# Designing a minibinder against a minor tail protein

A tryptophan sits at the heart of this site on a minor tail protein, on a strand surface it shares with a second tryptophan and several positively charged side chains. An 85-residue minibinder meets it with helices 2 and 3. All structures and binding effects described here come from computation rather than experiment.

Target: MFERWSSNPRFPTLKKLYRTVYVDMNQALPGCVGGLVKNRNITLRAEGLRLEAWMRGHQIAWIRTHDLHWIAVVQVEAHSENEMSSVTMTLWLPPKMFQLDKPEGFYEPYRRRL

Starting binder: SLLRTIELQKRLLQRVMAVAAPQYAQRLDAYQQMIRQMRKDLAEGKYENVRADADVFTQMMELLVRESGNPEMKRYFAEFMQELN

A model of the two together, with the target as the first chain:
């Protein structure tokens, strides 16, 4: 992903790492999680991307903006409601939009094998 | 050493949190989580994660201190950098 990014060692702008993080999706994708919208199309409900309030991901880097802010580059594996489709979401998050500790009440309802 | 660096960063964070205005509370909480994660990563031998976070933490604190304009925070950061060597 960062092959074309140059980071000056004296003034670094990219730090690679790999660790589990928990993304607050209500902050990262506001208005896109849940809701009271009546969806009468059963196919769209089954095939649409499932988003949850907290999603586990992996941080693969810190990258620095020109205004000197560090943001996390996070990959989240997600799937359709019926689990027939999957996607890797790449999210670019300020620190307030994720946490390193597992959130209270977090569980993985989509994974029996975890 | 990485452990000494983390302990100095923890001390800096504690001193800054004691005088920081409320608008910084969420950012400082995130930095506190970074300290806990670095200690866990160090105990698990994940040294490259620790080195990356340590550099990022120092620069995040530097920016926060600079944004605040608080002379006590500036002094605390200067003392931290001197001890960090």
């Amino acid at each position: 992903m960062f092959e074309r990014w140059s980071s000056n060692p004296r003034f670094p702008t990219l730090k690679k790492l790999y660790r589990t993080v928990y993304v607050d999706m209500n902050q990262a994708l506001p208005g896109c999680v849940g809701g009271l919208v009546k969806n009468r199309n059963i196919t769209l409900r089954a095939e649409g991307l499932r988003l949850e309030a907290w999603m586990r991901g992996h941080q693969i880097a810190w990258i620095r903006t020109h205004d000197l802010h560090w943001i996390a580059v996070v990959q989240v594996e997600a799937h359709s409601e019926n689990e027939m489709s999957s996607v890797t979401m790449t999210l670019w998050l300020p620190p307030k939009m994720f946490q390193l500790d597992k959130p209270e009440g977090f569980y993985e309802p989509y994974r029996r094998r975890l | 050493s990485l452990l000494r660096t983390i302990e100095l960063q923890k001390r800096l964070l504690q001193r800054v949190m004691a005088v920081a205005a409320p608008q910084y509370a969420q950012r400082l909480d995130a930095y506190q989580q970074m300290i806990r994660q670095m200690r866990k990563d160090l105990a698990e031998g994940k040294y490259e994660n620790v080195r990356a976070d340590a550099d990022v933490f120092t620069q995040m604190m530097e920016l926060l201190v600079r944004e605040s304009g608080n002379p006590e925070m500036k002094r605390y950061f200067a003392e931290f950098m001197q001890e960090l060597n």

Binder Met34, Val56 and Met60 initially rest against that tryptophan, target Trp62, with Val56 and Met60 also reaching target Trp70. Each candidate changes the binder and is compared with the template, the best design up to that point.

## The tryptophans and their charged neighbors

The first candidate changes Lys40 to Arg and Gln59 to Asp. Lys40 has no lasting target contact, while Gln59 lies against target Arg64 and Trp70 and hydrogen-bonds to Trp70. With both changes, the binder is predicted to rank far above the starting design, and it becomes the template. Arg40 forms a salt bridge with target Asp101, and Asp59 forms one with Arg64 while keeping the Trp70 hydrogen bond. Charge pairing probably explains the gain, though neither change is tested alone.

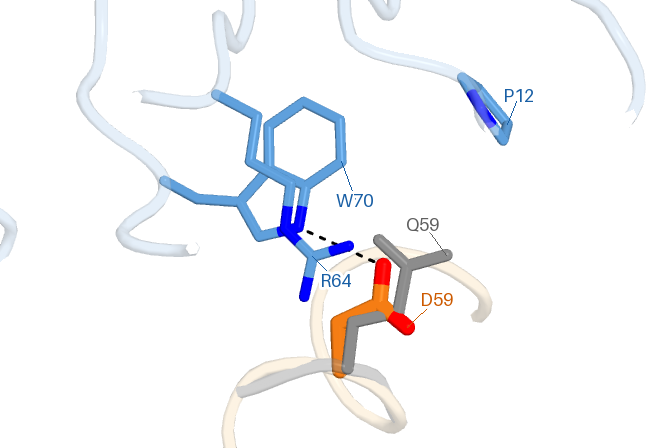
Gln59 to Asp beside target Pro12, Arg64 and Trp70, with the old side chain gray, the new one orange and target residues blue. Here and below, any dashes link polar atoms that lie close in one sampled model; the description keeps to bonds found in a majority of the models.

Next comes Met34 to Trp, where the methionine only grazes target Trp62 and Leu100 in this template. Predicted affinity is far lower. The tryptophan presses against both residues, so the contacts do not explain the loss; its rigid bulk may be hard to accommodate.

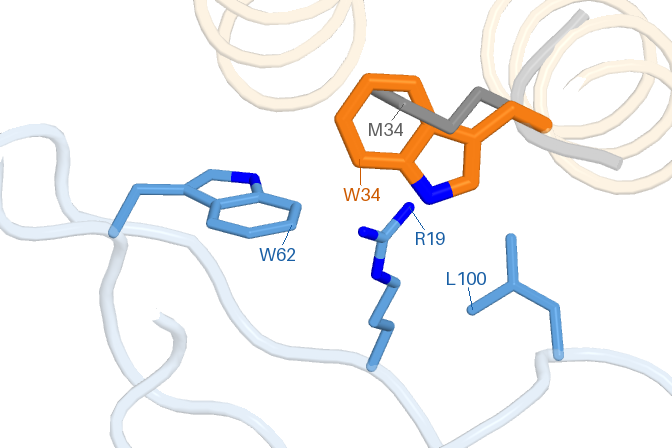
Met34 to Trp near target Arg19, Trp62 and Leu100.

Ala52 to Glu is paired with Asp53 to Trp. Ala52 touches target Lys15, while Asp53 forms a salt bridge with target Arg19 and a hydrogen bond with Trp62. Carrying both, the binder is expected to bind far worse than the template. Its position on the target is too uncertain to assign contacts. Losing the aspartate's polar links is a plausible cause, but Glu52 may contribute.

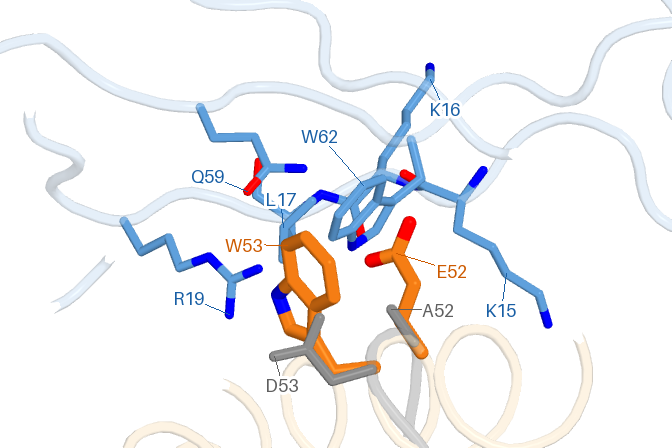
Ala52 to Glu and Asp53 to Trp, overlaid on the earlier design's pose, near target Lys15, Arg19 and Trp62.

## Around target Asp101 and Arg64

Another candidate combines Arg36 to Glu with Leu63 to Lys. Arg36 pairs with target Asp101, and Leu63 leans on target His69. The predicted verdict is destabilizing for binding. Glu36 puts negative charge beside Asp101, and Lys63 only brushes target Leu68 and His69. Repulsion and looser packing could both matter.

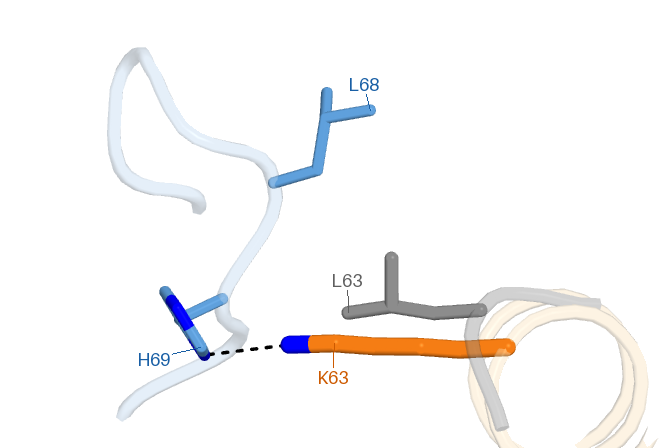
Leu63 to Lys beside target Leu68 and His69.

Asp59 to Pro replaces the side chain that links target Arg64 and Trp70. With proline, the binder likely ranks below the template. Pro59 hardly reaches either residue, and contact with target Lys15 shifts from binder Ala52 to Val56. The lost polar bonds probably matter, and proline can also strain a helix.

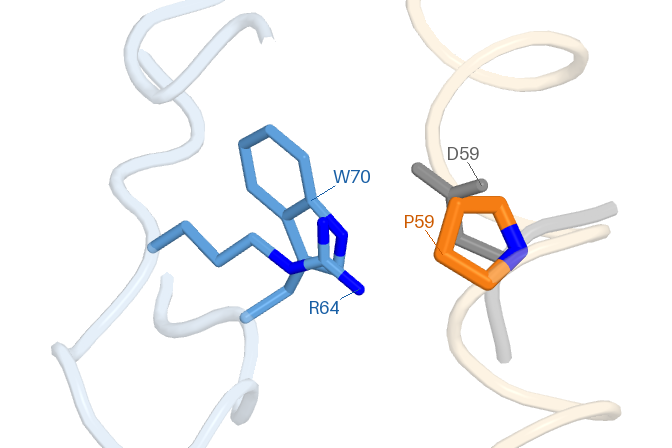
Asp59 to Pro beside target Arg64 and Trp70.

Gln33 to Met comes with Asp59 to Phe. Gln33 hydrogen-bonds to the backbone of target Leu100 and Asp101, while Asp59 holds Arg64 and Trp70. After these changes, computed affinity is much lower. Met33 makes no lasting contact, and Phe59 lies against target Pro12, Arg64 and Trp70. New contacts elsewhere, including some with target Lys96, apparently cannot make up for the polar bonds lost at the two positions.

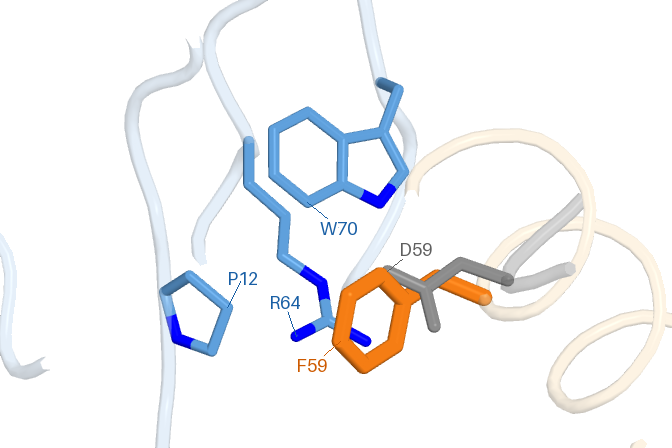
Asp59 to Phe among target Pro12, Arg64 and Trp70.

Arg36 to Glu returns, now with Asp53 to Glu. The original residues pair with target Asp101 and Arg19, respectively, and Asp53 also bonds to Trp62. Carrying these changes, the binder is predicted to bind worse than the template. Glu53 keeps both of the aspartate's links, whereas Glu36 again faces a like charge. That makes Glu36 the likelier cause, although it is never tested alone.

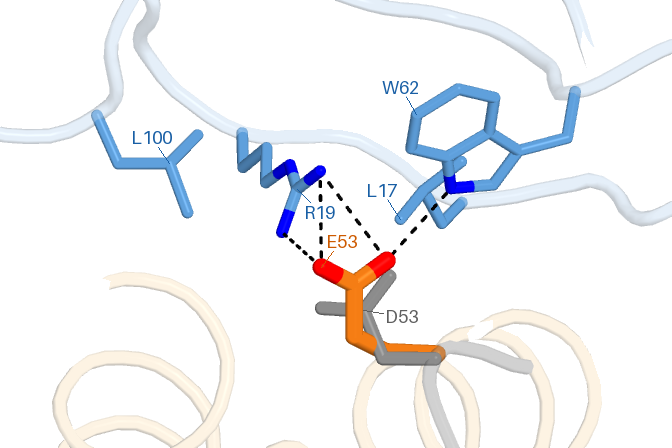
Asp53 to Glu near target Leu17, Arg19, Trp62 and Leu100.

Asp59 to Ile places a branched hydrocarbon where the aspartate bonds to target Arg64 and Trp70. The change is modelled as strongly destabilizing for binding. Ile59 touches only Trp70, and binder Leu63 loses target His69, though Val56 gains target Lys15. Giving up the polar bonds and loosening the neighboring packing may both cost affinity.

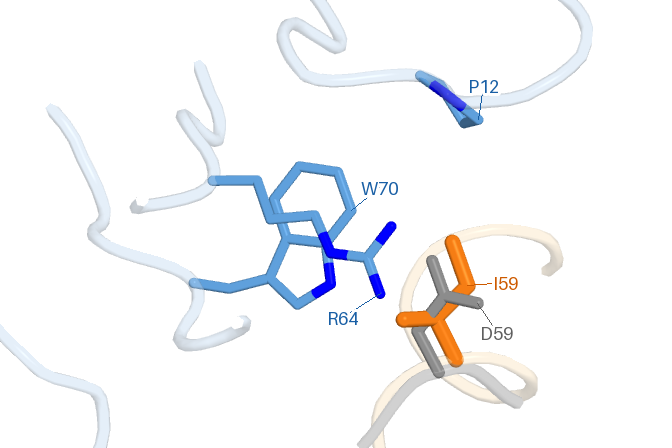
Asp59 to Ile near target Pro12, Arg64 and Trp70.

## Along helix 2 and across to helix 3

Tyr31 to Leu alters a helix 2 residue with no regular target contact. With leucine, the binder likely ranks above the template, and this candidate takes over that role. Leu31 makes no regular contact either, so the interface offers no explanation. Leucine may suit the binder's own helix or internal packing better.

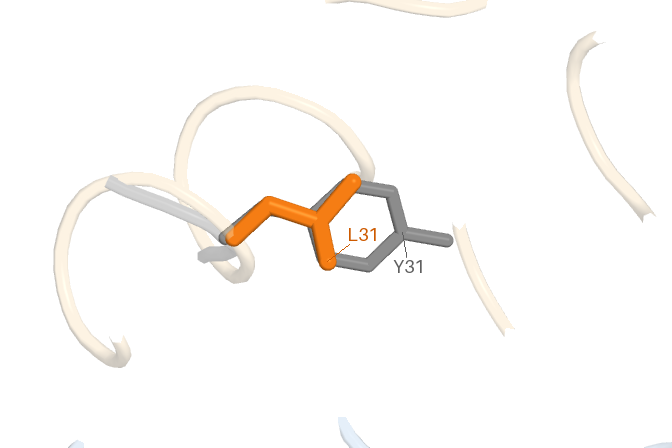
Tyr31 to Leu, with no target residue close enough to draw.

Asp41 to Glu and Asp59 to Glu each lengthen an acidic side chain. Asp41 just reaches target Arg19, and Asp59 engages Arg64 and Trp70. Expected affinity afterward is far lower. Yet Glu41 gains a salt bridge with Arg19 and touches target Leu100, while Glu59 retains the aspartate's bonds. Binder Gln33, however, loses its hold on target Leu100 and Asp101, as Gln37 and Arg40 bond to the Leu100 backbone. The longer side chains may shift helix 2 unfavorably, but neither can be singled out.

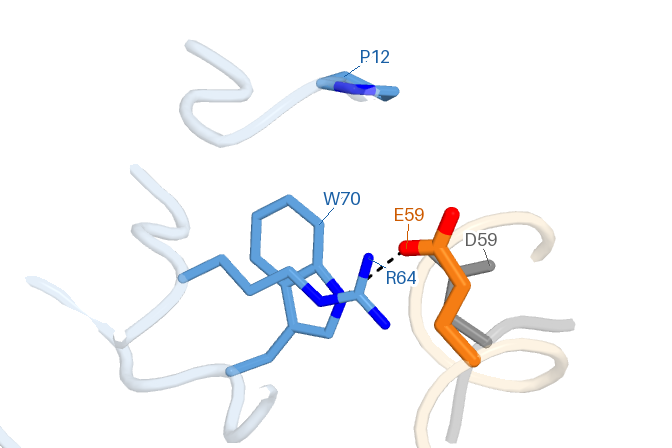
Asp59 to Glu beside target Pro12, Arg64 and Trp70.

Met34 to Asp is combined with Asn49 to Met. Met34 rests on target Trp62, and Asn49 hydrogen-bonds to the backbone of target Tyr18. Carrying both, the binder is predicted to bind much worse than the template. No reliable bound arrangement emerges. A charge against the tryptophan ring and a lost backbone bond are both plausible costs.

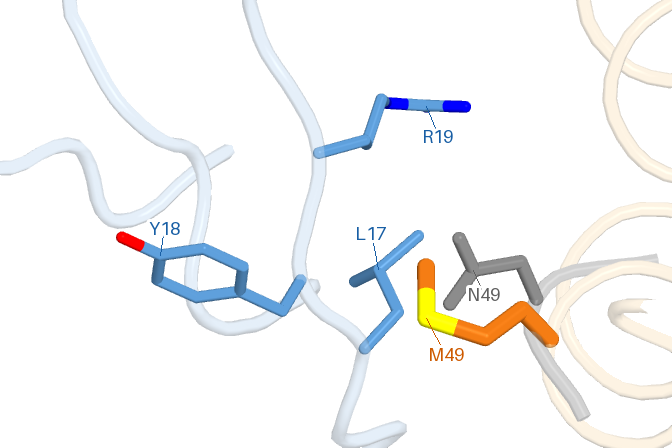
Asn49 to Met, overlaid on the earlier design's pose, near target Leu17, Tyr18 and Arg19.

Met34 to Val and Arg40 to Val replace a contact with target Trp62 and a salt bridge with Asp101. The computed verdict is strongly destabilizing for binding. Val34 touches target Pro95 instead, Val40 touches Leu100, and binder Gln33 loses Asp101. These short side chains seem unable to do the jobs of the longer ones, though their separate effects are unknown.

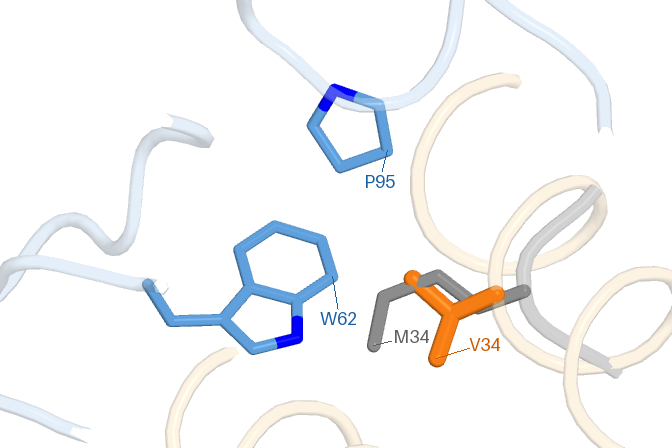
Met34 to Val near target Trp62 and Pro95, with the old binder overlaid on the new pose.

## The polar rim

Asp59 to Leu swaps the acid bonded to target Arg64 and Trp70 for a nonpolar group of similar shape. With leucine, the binder likely ranks below the template. Leu59 still lies against both residues but forms neither the salt bridge nor the hydrogen bond. This comparison suggests that filling the space is not enough here.

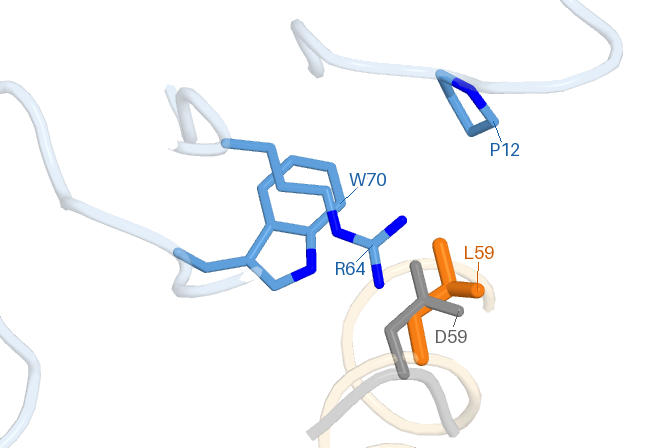
Asp59 to Leu beside target Pro12, Arg64 and Trp70.

Arg40 to His changes one of the binder's salt-bridge partners for target Asp101. Predicted affinity is lower. His40 keeps no consistent target contact, probably because histidine is shorter and mostly uncharged at neutral pH.

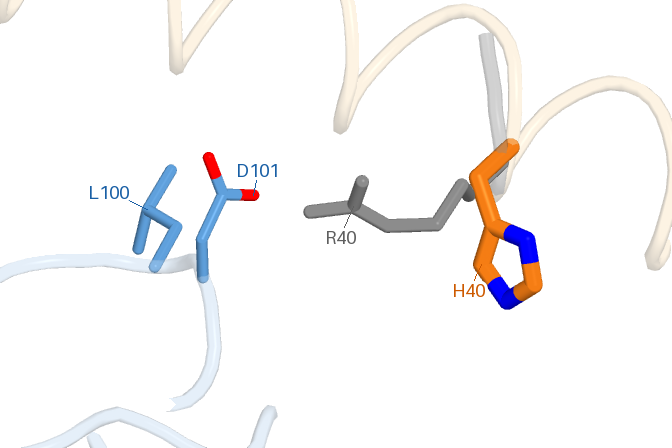
Arg40 to His near target Leu100 and Asp101.

Asn49 to Gln extends the amide that bonds to the backbone of target Tyr18. Carrying glutamine, the binder is expected to bind worse than the template. Gln49 keeps that bond and adds contact with target Leu17, so the contacts leave the loss unexplained. A more flexible side chain may cost more to hold in place.

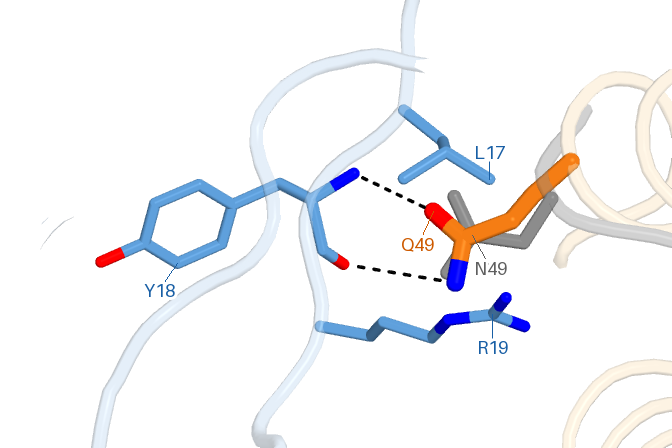
Asn49 to Gln beside target Leu17, Tyr18 and Arg19.

Gln26 to Asp alters a residue that only skims target Lys96. The change is predicted to be roughly neutral for binding, and the template stays. Asp26 forms no lasting contact, which suggests it is too peripheral to exploit the lysine's charge.

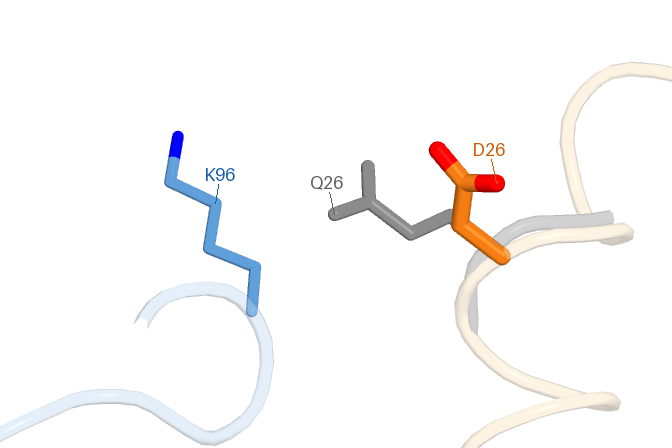
Gln26 to Asp near target Lys96.

Arg40 to Glu reverses the charge that pairs with target Asp101. With glutamate, the binder likely ranks below the template. Glu40 settles on no target residue, and the missing salt bridge is the simplest explanation.

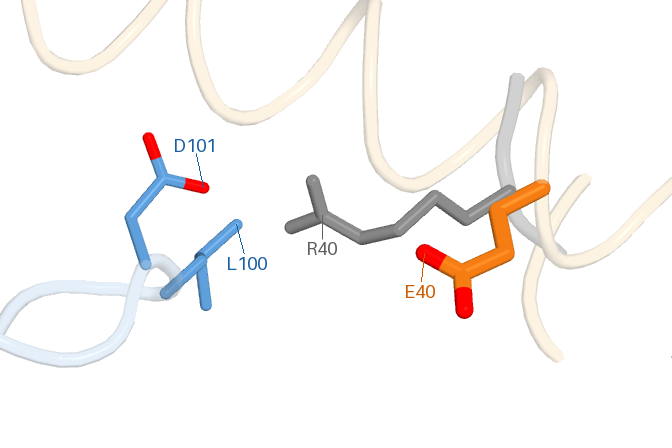
Arg40 to Glu near target Leu100 and Asp101.

Arg40 to Phe puts an aromatic ring in place of that same partner for target Asp101. Modelled affinity is far lower. Phe40 finds no stable contact, although binder Gln26 now rests against target Lys96. Beyond the lost salt bridge, an exposed hydrophobic ring may add a penalty.

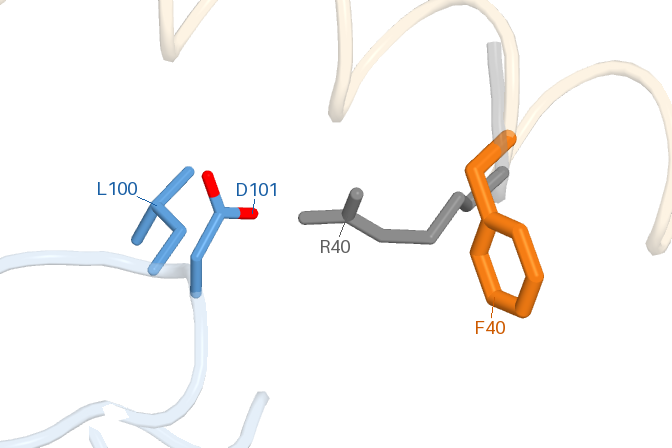
Arg40 to Phe near target Leu100 and Asp101.

## What the target wants

The best design carries Tyr31 to Leu, Lys40 to Arg and Gln59 to Asp. It is predicted to bind far better than the starting design, with a confidently modelled interface.

Final binder: SLLRTIELQKRLLQRVMAVAAPQYAQRLDALQQMIRQMRRDLAEGKYENVRADADVFTDMMELLVRESGNPEMKRYFAEFMQELN

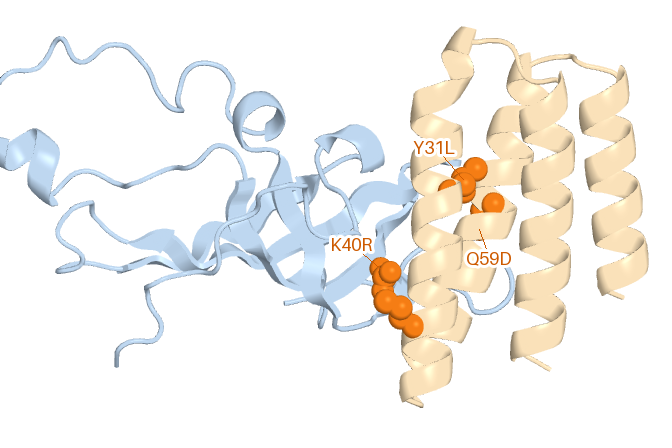
The final complex, with the target pale blue, the binder pale orange and side chains that differ from the start as orange spheres.

The predictions favor a nonpolar center ringed by matched charges. Binder Met34, Val56 and Met60 cover target Trp62, the latter two also cover Trp70, and Leu63 meets target Leu68 and His69. Position 34 does best with flexible methionine among the residues tried.

Around this center, the models favor aspartate at binder position 59 for target Arg64 and Trp70, and arginines at 36 and 40 for target Asp101. They retain binder Asp53 for target Arg19 and Trp62, and binder Asp55, never varied, for target Lys15. The amides of binder Gln33 and Asn49 hold the target's loop backbones. Away from the contacts, leucine is preferred to tyrosine at binder position 31.

The predictions argue against acids facing target Asp101, nonpolar residues at binder positions 40 and 59, and tryptophan at 34. They also discourage lengthening a polar side chain that already reaches its partner, since added contacts here often accompany weaker predicted binding.